# Tuning a two-helix minibinder against a head decoration protein

The target, a head decoration protein from Pseudomonadota: MTDYTNNPWMPGVVTDAFIPDQLIAGDLKLVTDTVSVGGSAVHPRGTVLGMITATGVWIPSVKTATDGSQVPAAILIDQCDTTIVSPQTAGIYVMGEFNFNAITYDVSWGVKGSPAALAALKTAFVPTNIFIKTPVSANDPT

The starting binder, 69 residues long: GKESKKEEEKQRMKQLKMIVKRMIMIIKQMIAIMKANPDGDDEEAKNLLKALAANLKMLMKLYKKVAAQ

Co-folded model of the target and the binder:
């Protein structure tokens, strides 16, 4: 018996739902660079990175660091595994507009998704060409 | 206008202006730190100045890259 209310292909409208790759926000032309990424961990796409000034190696930015990486300056383009070979050659965005809800950052910047983390990262990125935005859509659960 | 090259040139000019603005912001930050630490012996101030100088060098490289496109 077929239920009259069972729409076979549209059980709920998803036009306002999450886009699978939401890291890029806005129409500012992206600029990339190729660098050495370290940290001996697997870093997901969208990781907030800073550079160790002594070595030129990029690692996840830690707000309380003293090696230069406390100054975030880039967003990781693709997941980078630095657990076997470290540092690894990887692509970074050095200019662009990025979705706050799609970036990954150390807890020293704040709780993931919190207004405090947004404010801290926006402030830290002021001297860069990385612009952190909160895109808004209808039915967005954030 | 829907000229692809004209839109690309608009974006490049926008990018160059943004890069210059950020270089100026870094320079102002470095000057403020130096004024707050005139003896130059505060280790945290020295580390921050070094990181900002590296960031300024990266912005100069970025400017040249975008300008050459």
């Amino acid at each position: 018996m077929t239920d009259y209310t069972n729409n076979p292909w549209m059980p709920g409208v998803v036009t306002d739902a999450f886009i699978p790759d939401q890291l890029i926000a806005g129409d500012l032309k992206l600029v990339t660079d190729t660098v050495s990424v370290g940290g001996s961990a697997v870093h997901p796409r969208g990781t907030v990175l800073g550079m160790i000034t002594a070595t030129g190696v990029w690692i996840p930015s830690v707000k309380t660091a003293t090696d230069g990486s406390q100054v975030p300056a880039a967003i990781l383009i693709d997941q980078c595994d630095t657990t076997i070979v470290s540092p690894q050659t990887a692509g970074i965005y050095v200019m662009g507009e990025f979705n706050f809800n799609a970036i990954t950052y150390d807890v020293s910047w704040g709780v993931k998704g919190s207004p405090a983390a947004l404010a801290a990262l926006k402030t830290a990125f002021v001297p860069t060409n990385i612009f952190i935005k909160t895109p808004v859509s209808a039915n967005d659960p954030t | 206008g829907k000229e692809s090259k004209k839109e690309e040139e608009k974006q490049r000019m926008k990018q160059l202006k943004m890069i210059v603005k950020r270089m100026i912001m870094i320079i102002k930050q470095m000057i403020a730190i130096m004024k707050a630490n005139p003896d130059g012996d505060d280790e945290e101030a020295k580390n921050l100045l070094k990181a900002l100088a590296a960031n300024l060098k990266m912005l100069m490289k970025l400017y040249k890259k975008v300008a050459a496109q």

The target site includes hydrophobic strand residues (Val31, Trp58, Val94, Met95, Phe131), acidic Asp33, and loops around Lys29, Val71 and Pro127. Every structure and outcome here comes from prediction rather than experiment. Each trial mutates the running best, initially the starting design.

## The two helical faces

Q: What does Ala51→Asp/Asn55→Ile/Lys61→Tyr do to binder helix 2?

A: It is predicted to be very harmful. The original residues only graze the target, near Val71, Pro127 and Asp33. The variant cannot be placed reliably, so contacts offer no explanation.

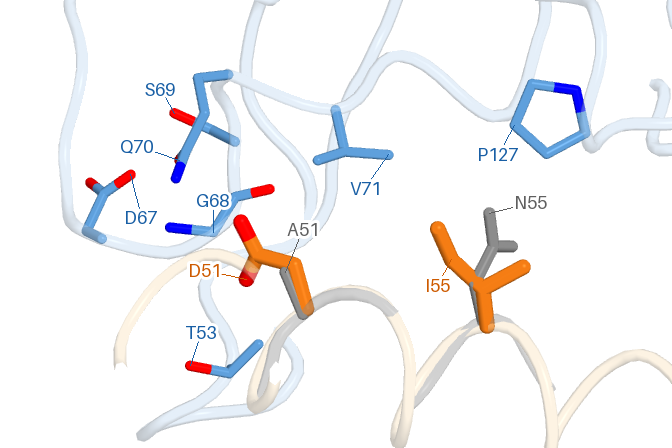
Asn55→Ile/Ala51→Asp overlaid on the earlier pose near target Gln70, Val71 and Pro127, with old side chains gray, new ones orange and target residues blue. Throughout, dashed lines are the polar contacts of just the one model drawn; the description keeps to bonds found in a majority of the models.

Q: How does Ile26→Leu/Ala54→Leu/Leu62→Pro fare, spanning both helices?

A: This set is predicted to be harmful. Binder Ile26 originally rests on target Pro127, and Leu62 on target Val31 and Met95. No dependable pose emerges. Proline may disrupt helix 2, though its effect is not isolated.

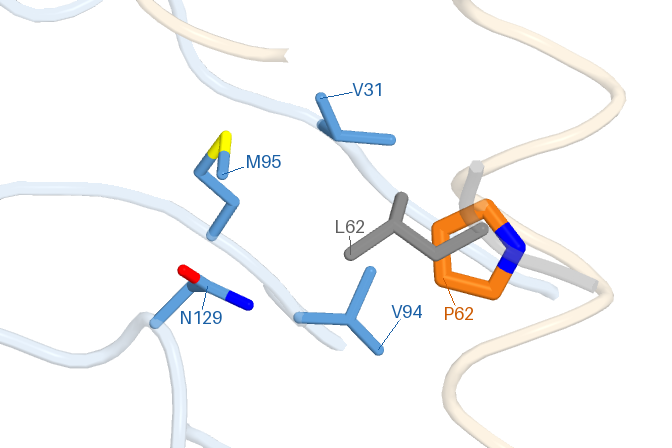
Leu62→Pro overlaid on the earlier pose near target Val31, Val94 and Met95.

Q: What about Arg22→Lys/Leu59→Asn/Lys61→Arg?

A: Predicted to be very helpful, these mutations enter the running best. Binder Lys22 keeps arginine's hydrogen bonds to the backbone of target Val126 and Thr128. On helix 2, glancing contacts become specific: Asn59 hydrogen-bonds to target Asn129, and Arg61 forms a salt bridge with target Asp33. Better polar pairing plausibly explains the shared gain.

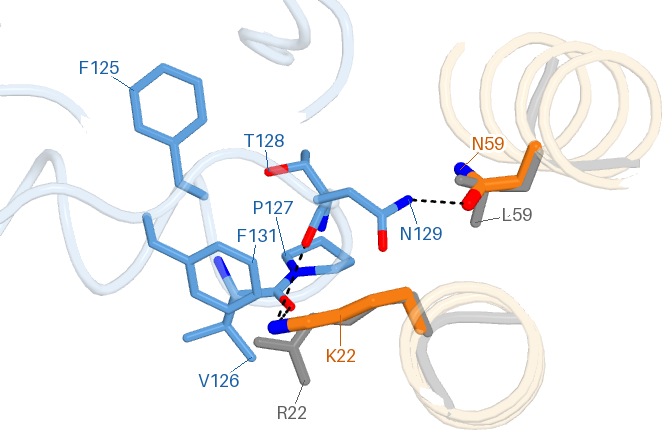
Arg22→Lys/Leu59→Asn beside target Val126, Pro127, Thr128 and Asn129.

## The Lys29 and Pro127 loops and neighboring strands

Q: What follows from Gln15→Ala/Lys22→Asn on helix 1?

A: The pair is predicted to be very harmful. Binder Ala15 cannot make glutamine's hydrogen bond to the backbone of target Lys29. Binder Asn22 still bonds to the target backbone but loses touch with Val126 and Phe131 there, suggesting that reach matters.

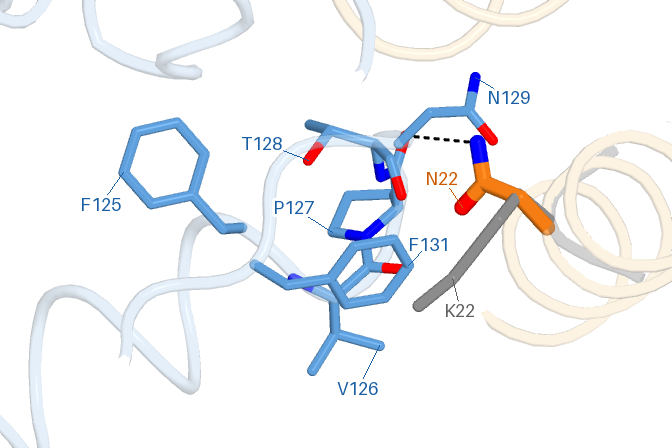
Lys22→Asn with target Val126 through Asn129 and Phe131.

Q: How does helix 2 take Arg61→His/Lys65→Tyr?

A: These are predicted to be strongly harmful. In the running best, Arg61 pairs with target Asp33 and Lys65 bonds to the backbone of target Thr32. Rings that are largely uncharged may suit this acidic edge less, but the variant's placement is too uncertain to tell.

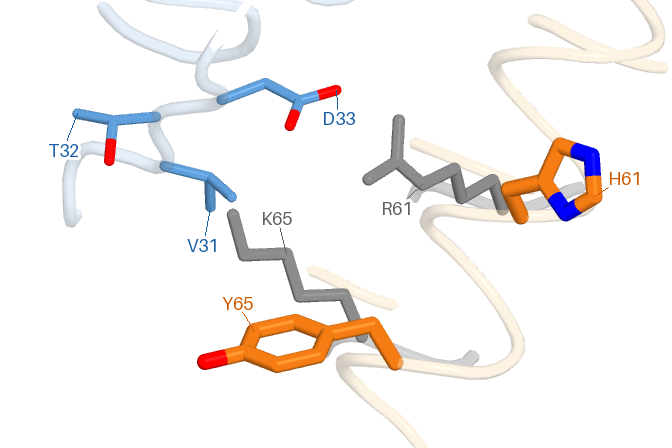
Lys65→Tyr/Arg61→His overlaid on the earlier pose beside target Val31, Thr32 and Asp33.

Q: What happens with Gln15→Ile/Lys22→Tyr/Leu48→Asp?

A: The combination is predicted to be very harmful, and gives no trustworthy pose. It replaces the helix 1 side chains that bond to the target backbone, a possible cause. It also adds a charge where binder Leu48 skims target Gln70 and Val71.

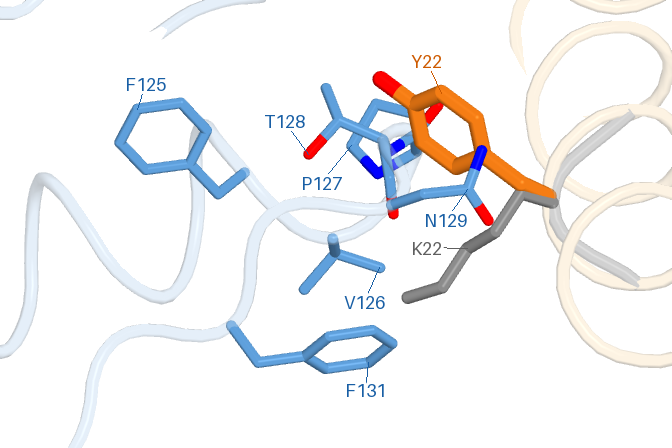
Lys22→Tyr overlaid on the earlier pose near target Val126, Thr128 and Phe131.

Q: Where does Asn59→Leu/Leu62→Phe lead?

A: It is predicted to be strongly harmful. Binder Leu59 has no amide to bond with target Asn129. The bulkier Phe62 retains target Val94 but trades Val31 and Asn129 for Asp33, probably a poor partner for a nonpolar ring. Either mutation could be responsible.

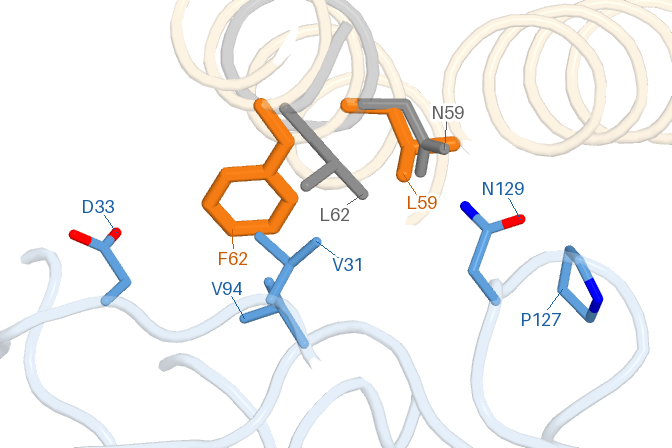
Leu62→Phe/Asn59→Leu with target Val31, Asp33, Val94 and Asn129.

## The Val71 loop and the hydrophobic strands

Q: What does Ala54→Ile/Leu62→Val do on helix 2?

A: The pair is predicted to be very helpful and is carried forward. Where alanine scarcely reaches the target, Ile54 nestles against its Thr53, Gly68 and Val71. The smaller Val62 keeps target Val94, and binder Met25, Asn55 and Asn59 gain contacts with target Pro127. The helices may seat better, although hydrogen bonds to target Thr32 and Thr66 disappear.

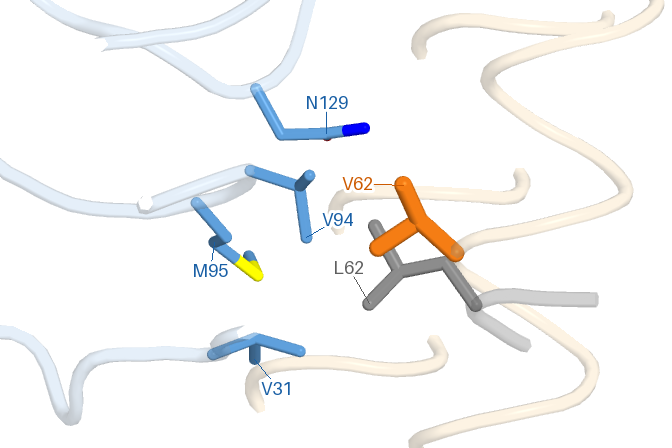
Leu62→Val among target Val31, Val94, Met95 and Asn129.

Q: How does Gln15→Val/Ile26→Met/Asn55→Trp compare?

A: This trial is predicted to be very harmful. Binder Met26 and Trp55 stay on target Pro127, and the tryptophan adds Val71. However, Val15 loses the bond to target Lys29, and binder Met18 and Ile19 leave target Met95. A loosened helix 1 may outweigh the added contacts.

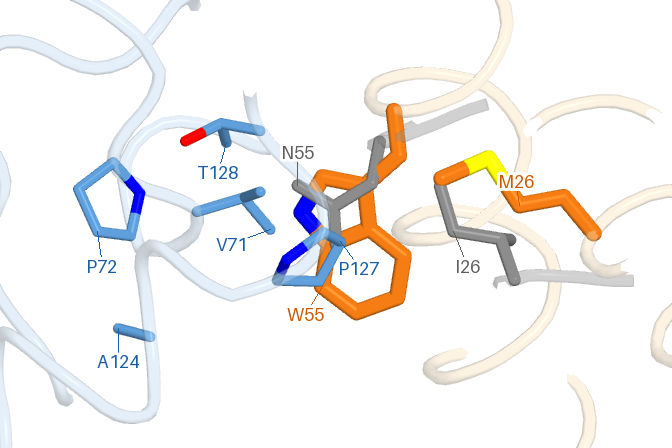
Asn55→Trp/Ile26→Met near target Val71 and Pro127.

Q: And Met18→Ile/Ala51→Asn, one on each helix?

A: Together they are predicted to be helpful, and both join the running best. Binder Ile18 keeps methionine's hydrophobic partners, target Leu28, Met95 and Phe131. Asn51 hydrogen-bonds to target Gln70 and leans on Val71, while binder Lys50 bonds to the backbone of target Thr66. These loop contacts may supply the gain, though neither mutation is tested alone.

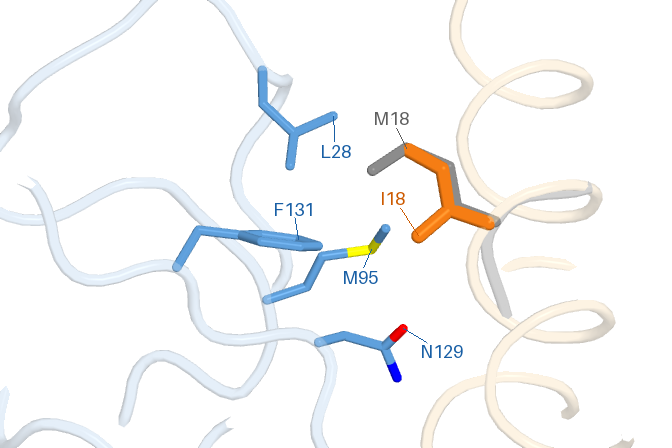
Met18→Ile with target Leu28, Met95 and Phe131.

## From Lys29 across to Pro127

Q: What comes of Lys14→Trp/Gln15→Glu on helix 1?

A: The change is predicted to be harmful. Binder Lys14 brushes target Leu28, whereas Trp14 finds no lasting partner. Glu15 still lies against target Lys29 and Met95 but loses the backbone bond, as expected when a carboxylate replaces a hydrogen-donating amide. Binder Ile18 also loses target Phe131.

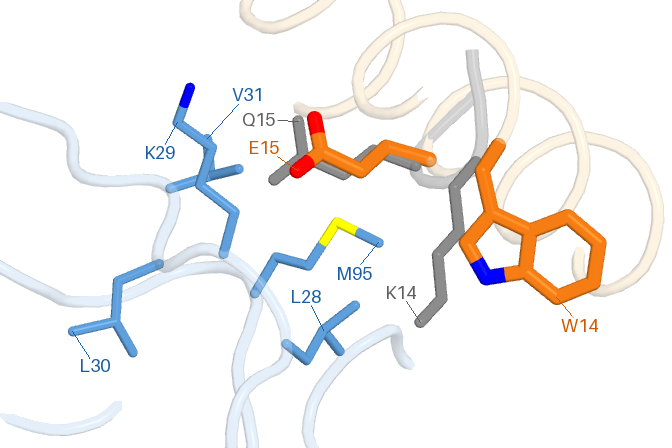
Gln15→Glu/Lys14→Trp near target Leu28, Lys29 and Met95.

Q: What is the effect of Glu44→Lys/Asn55→Ala/Val62→Leu?

A: It is predicted to be harmless, with no clear gain, so the running best stands. Binder position 44 has no stable target contact either way, and Ala55 retains target Pro127. Leu62 exchanges target Val94 for Val31, Met95 and Asn129, apparently an even trade.

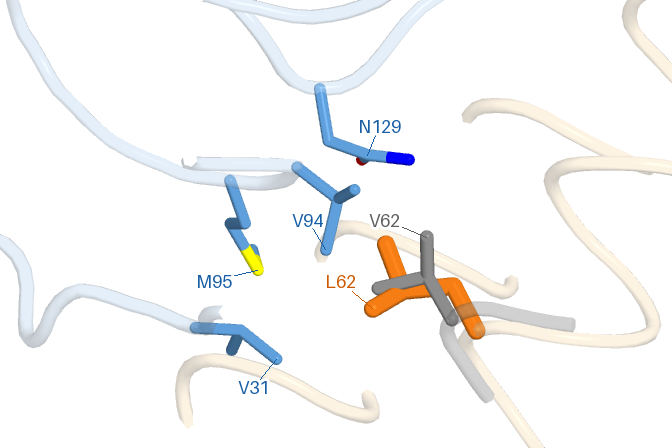
Val62→Leu among target Val31, Val94, Met95 and Asn129.

Q: How does Ile26→Thr/Asn59→Lys turn out?

A: This pair is predicted to be very harmful. The smaller, more polar Thr26 hardly reaches target Pro127. Binder Lys59 keeps the bond to that proline's backbone but loses the one to target Asn129. Both changes plausibly weaken the hold on this loop.

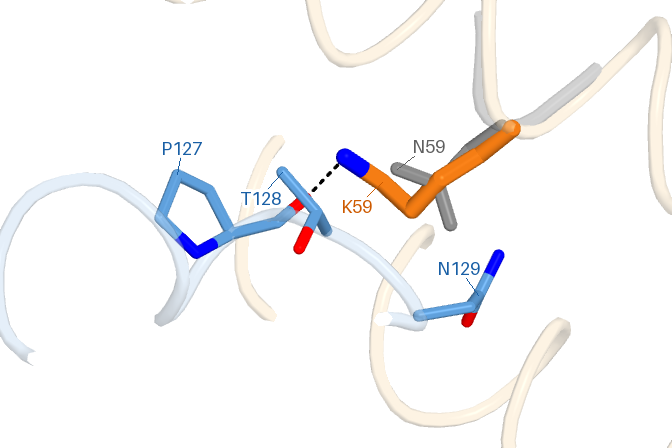
Asn59→Lys beside target Pro127, Thr128 and Asn129.

## Along helix 2

Q: What about Ile54→Val/Arg61→Asn?

A: These are predicted to be harmless, about level with the running best, and are not kept. Binder Val54 holds target Val71 but loses Thr53, and Asn61 gives up the salt bridge to target Asp33. That bridge seems dispensable here, perhaps because binder Lys65 now also pairs with Asp33.

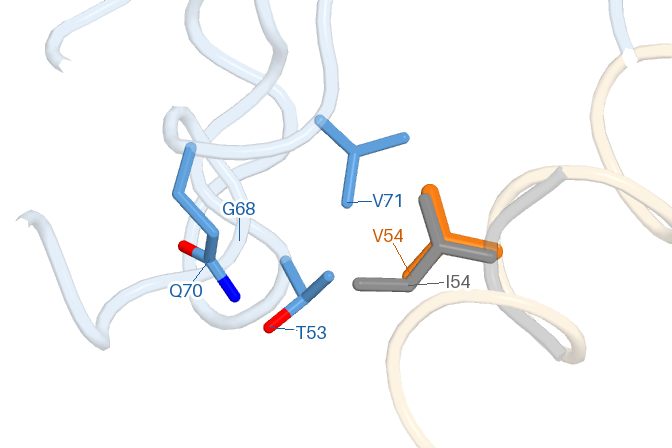
Ile54→Val near target Thr53, Gly68 and Val71.

Q: How does Asn55→Thr/Lys65→Ile fare?

A: Predicted to be harmless but no better, it is set aside. Binder Thr55 stays on target Pro127. Ile65 loses lysine's salt bridge yet still touches target Val31 and Asp33, and binder Arg61 remains to complement the negative charge.

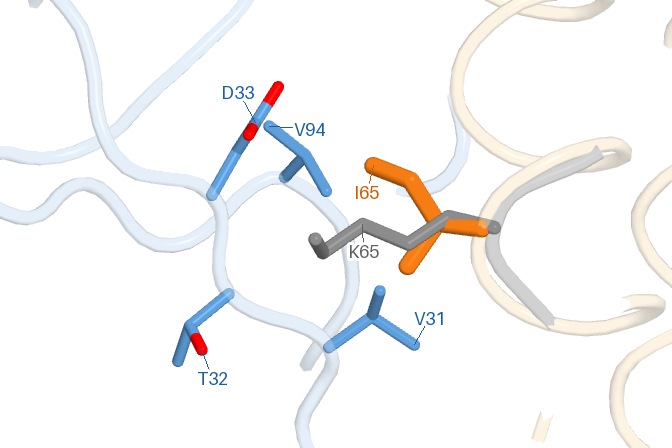
Lys65→Ile beside target Val31, Thr32 and Asp33.

Q: What does Asn55→Ala/Val62→Leu do?

A: The pair is predicted to be harmless, changing little, and is not adopted. Binder Ala55 again rests on target Pro127, and Leu62 on target Val31, Met95 and Asn129. The match with the earlier version suggests that Glu44→Lys contributes little.

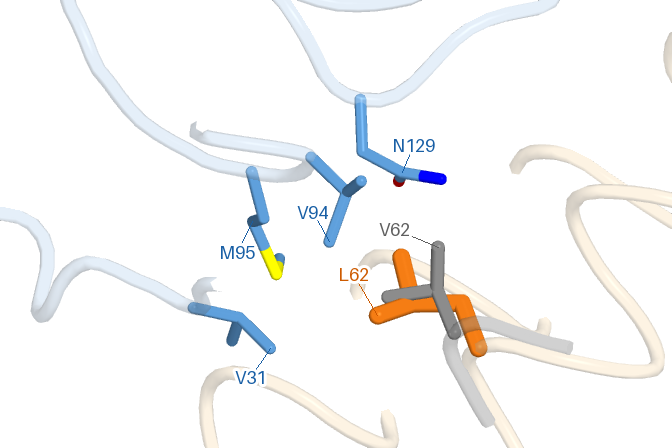
Val62→Leu with target Val31, Val94, Met95 and Asn129.

## The whole interface

The overall best carries Met18→Ile/Arg22→Lys/Ala51→Asn/Ala54→Ile/Leu59→Asn/Lys61→Arg/Leu62→Val. It is predicted to be far better than the start, with a confidently modelled interface.

Its sequence: GKESKKEEEKQRMKQLKIIVKKMIMIIKQMIAIMKANPDGDDEEAKNLLKNLAINLKMNMRVYKKVAAQ

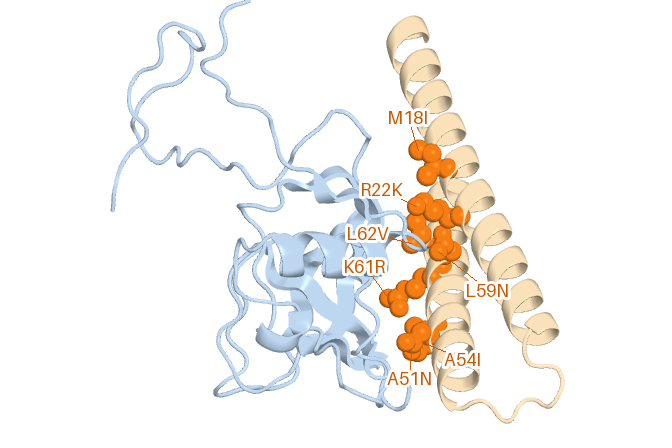
The final complex, with the target pale blue, the binder pale orange and side chains that differ from the start as orange spheres.

Because mutations come in groups, preferences at single positions are inferences. On binder helix 1, the predictions favor hydrogen-bond donors that reach the target backbone, Gln15 and Lys22. They also favor hydrophobic residues at 18 and 19 against target Met95, and at 25 and 26 against target Pro127.

On helix 2, they favor Asn51 for target Gln70, isoleucine or valine at 54 for target Val71, and Asn59 for target Asn129. Binder Met58, never mutated, covers target Trp58. Position 62 accepts valine or leucine, and 55 accepts asparagine, alanine or threonine. A positive charge at either 61 or 65 appears sufficient for target Asp33.

The predictions disfavor designs that replace binder Gln15 or Asn59, put asparagine or tyrosine at 22, put proline or phenylalanine at 62, or remove the charges at 61 and 65 together.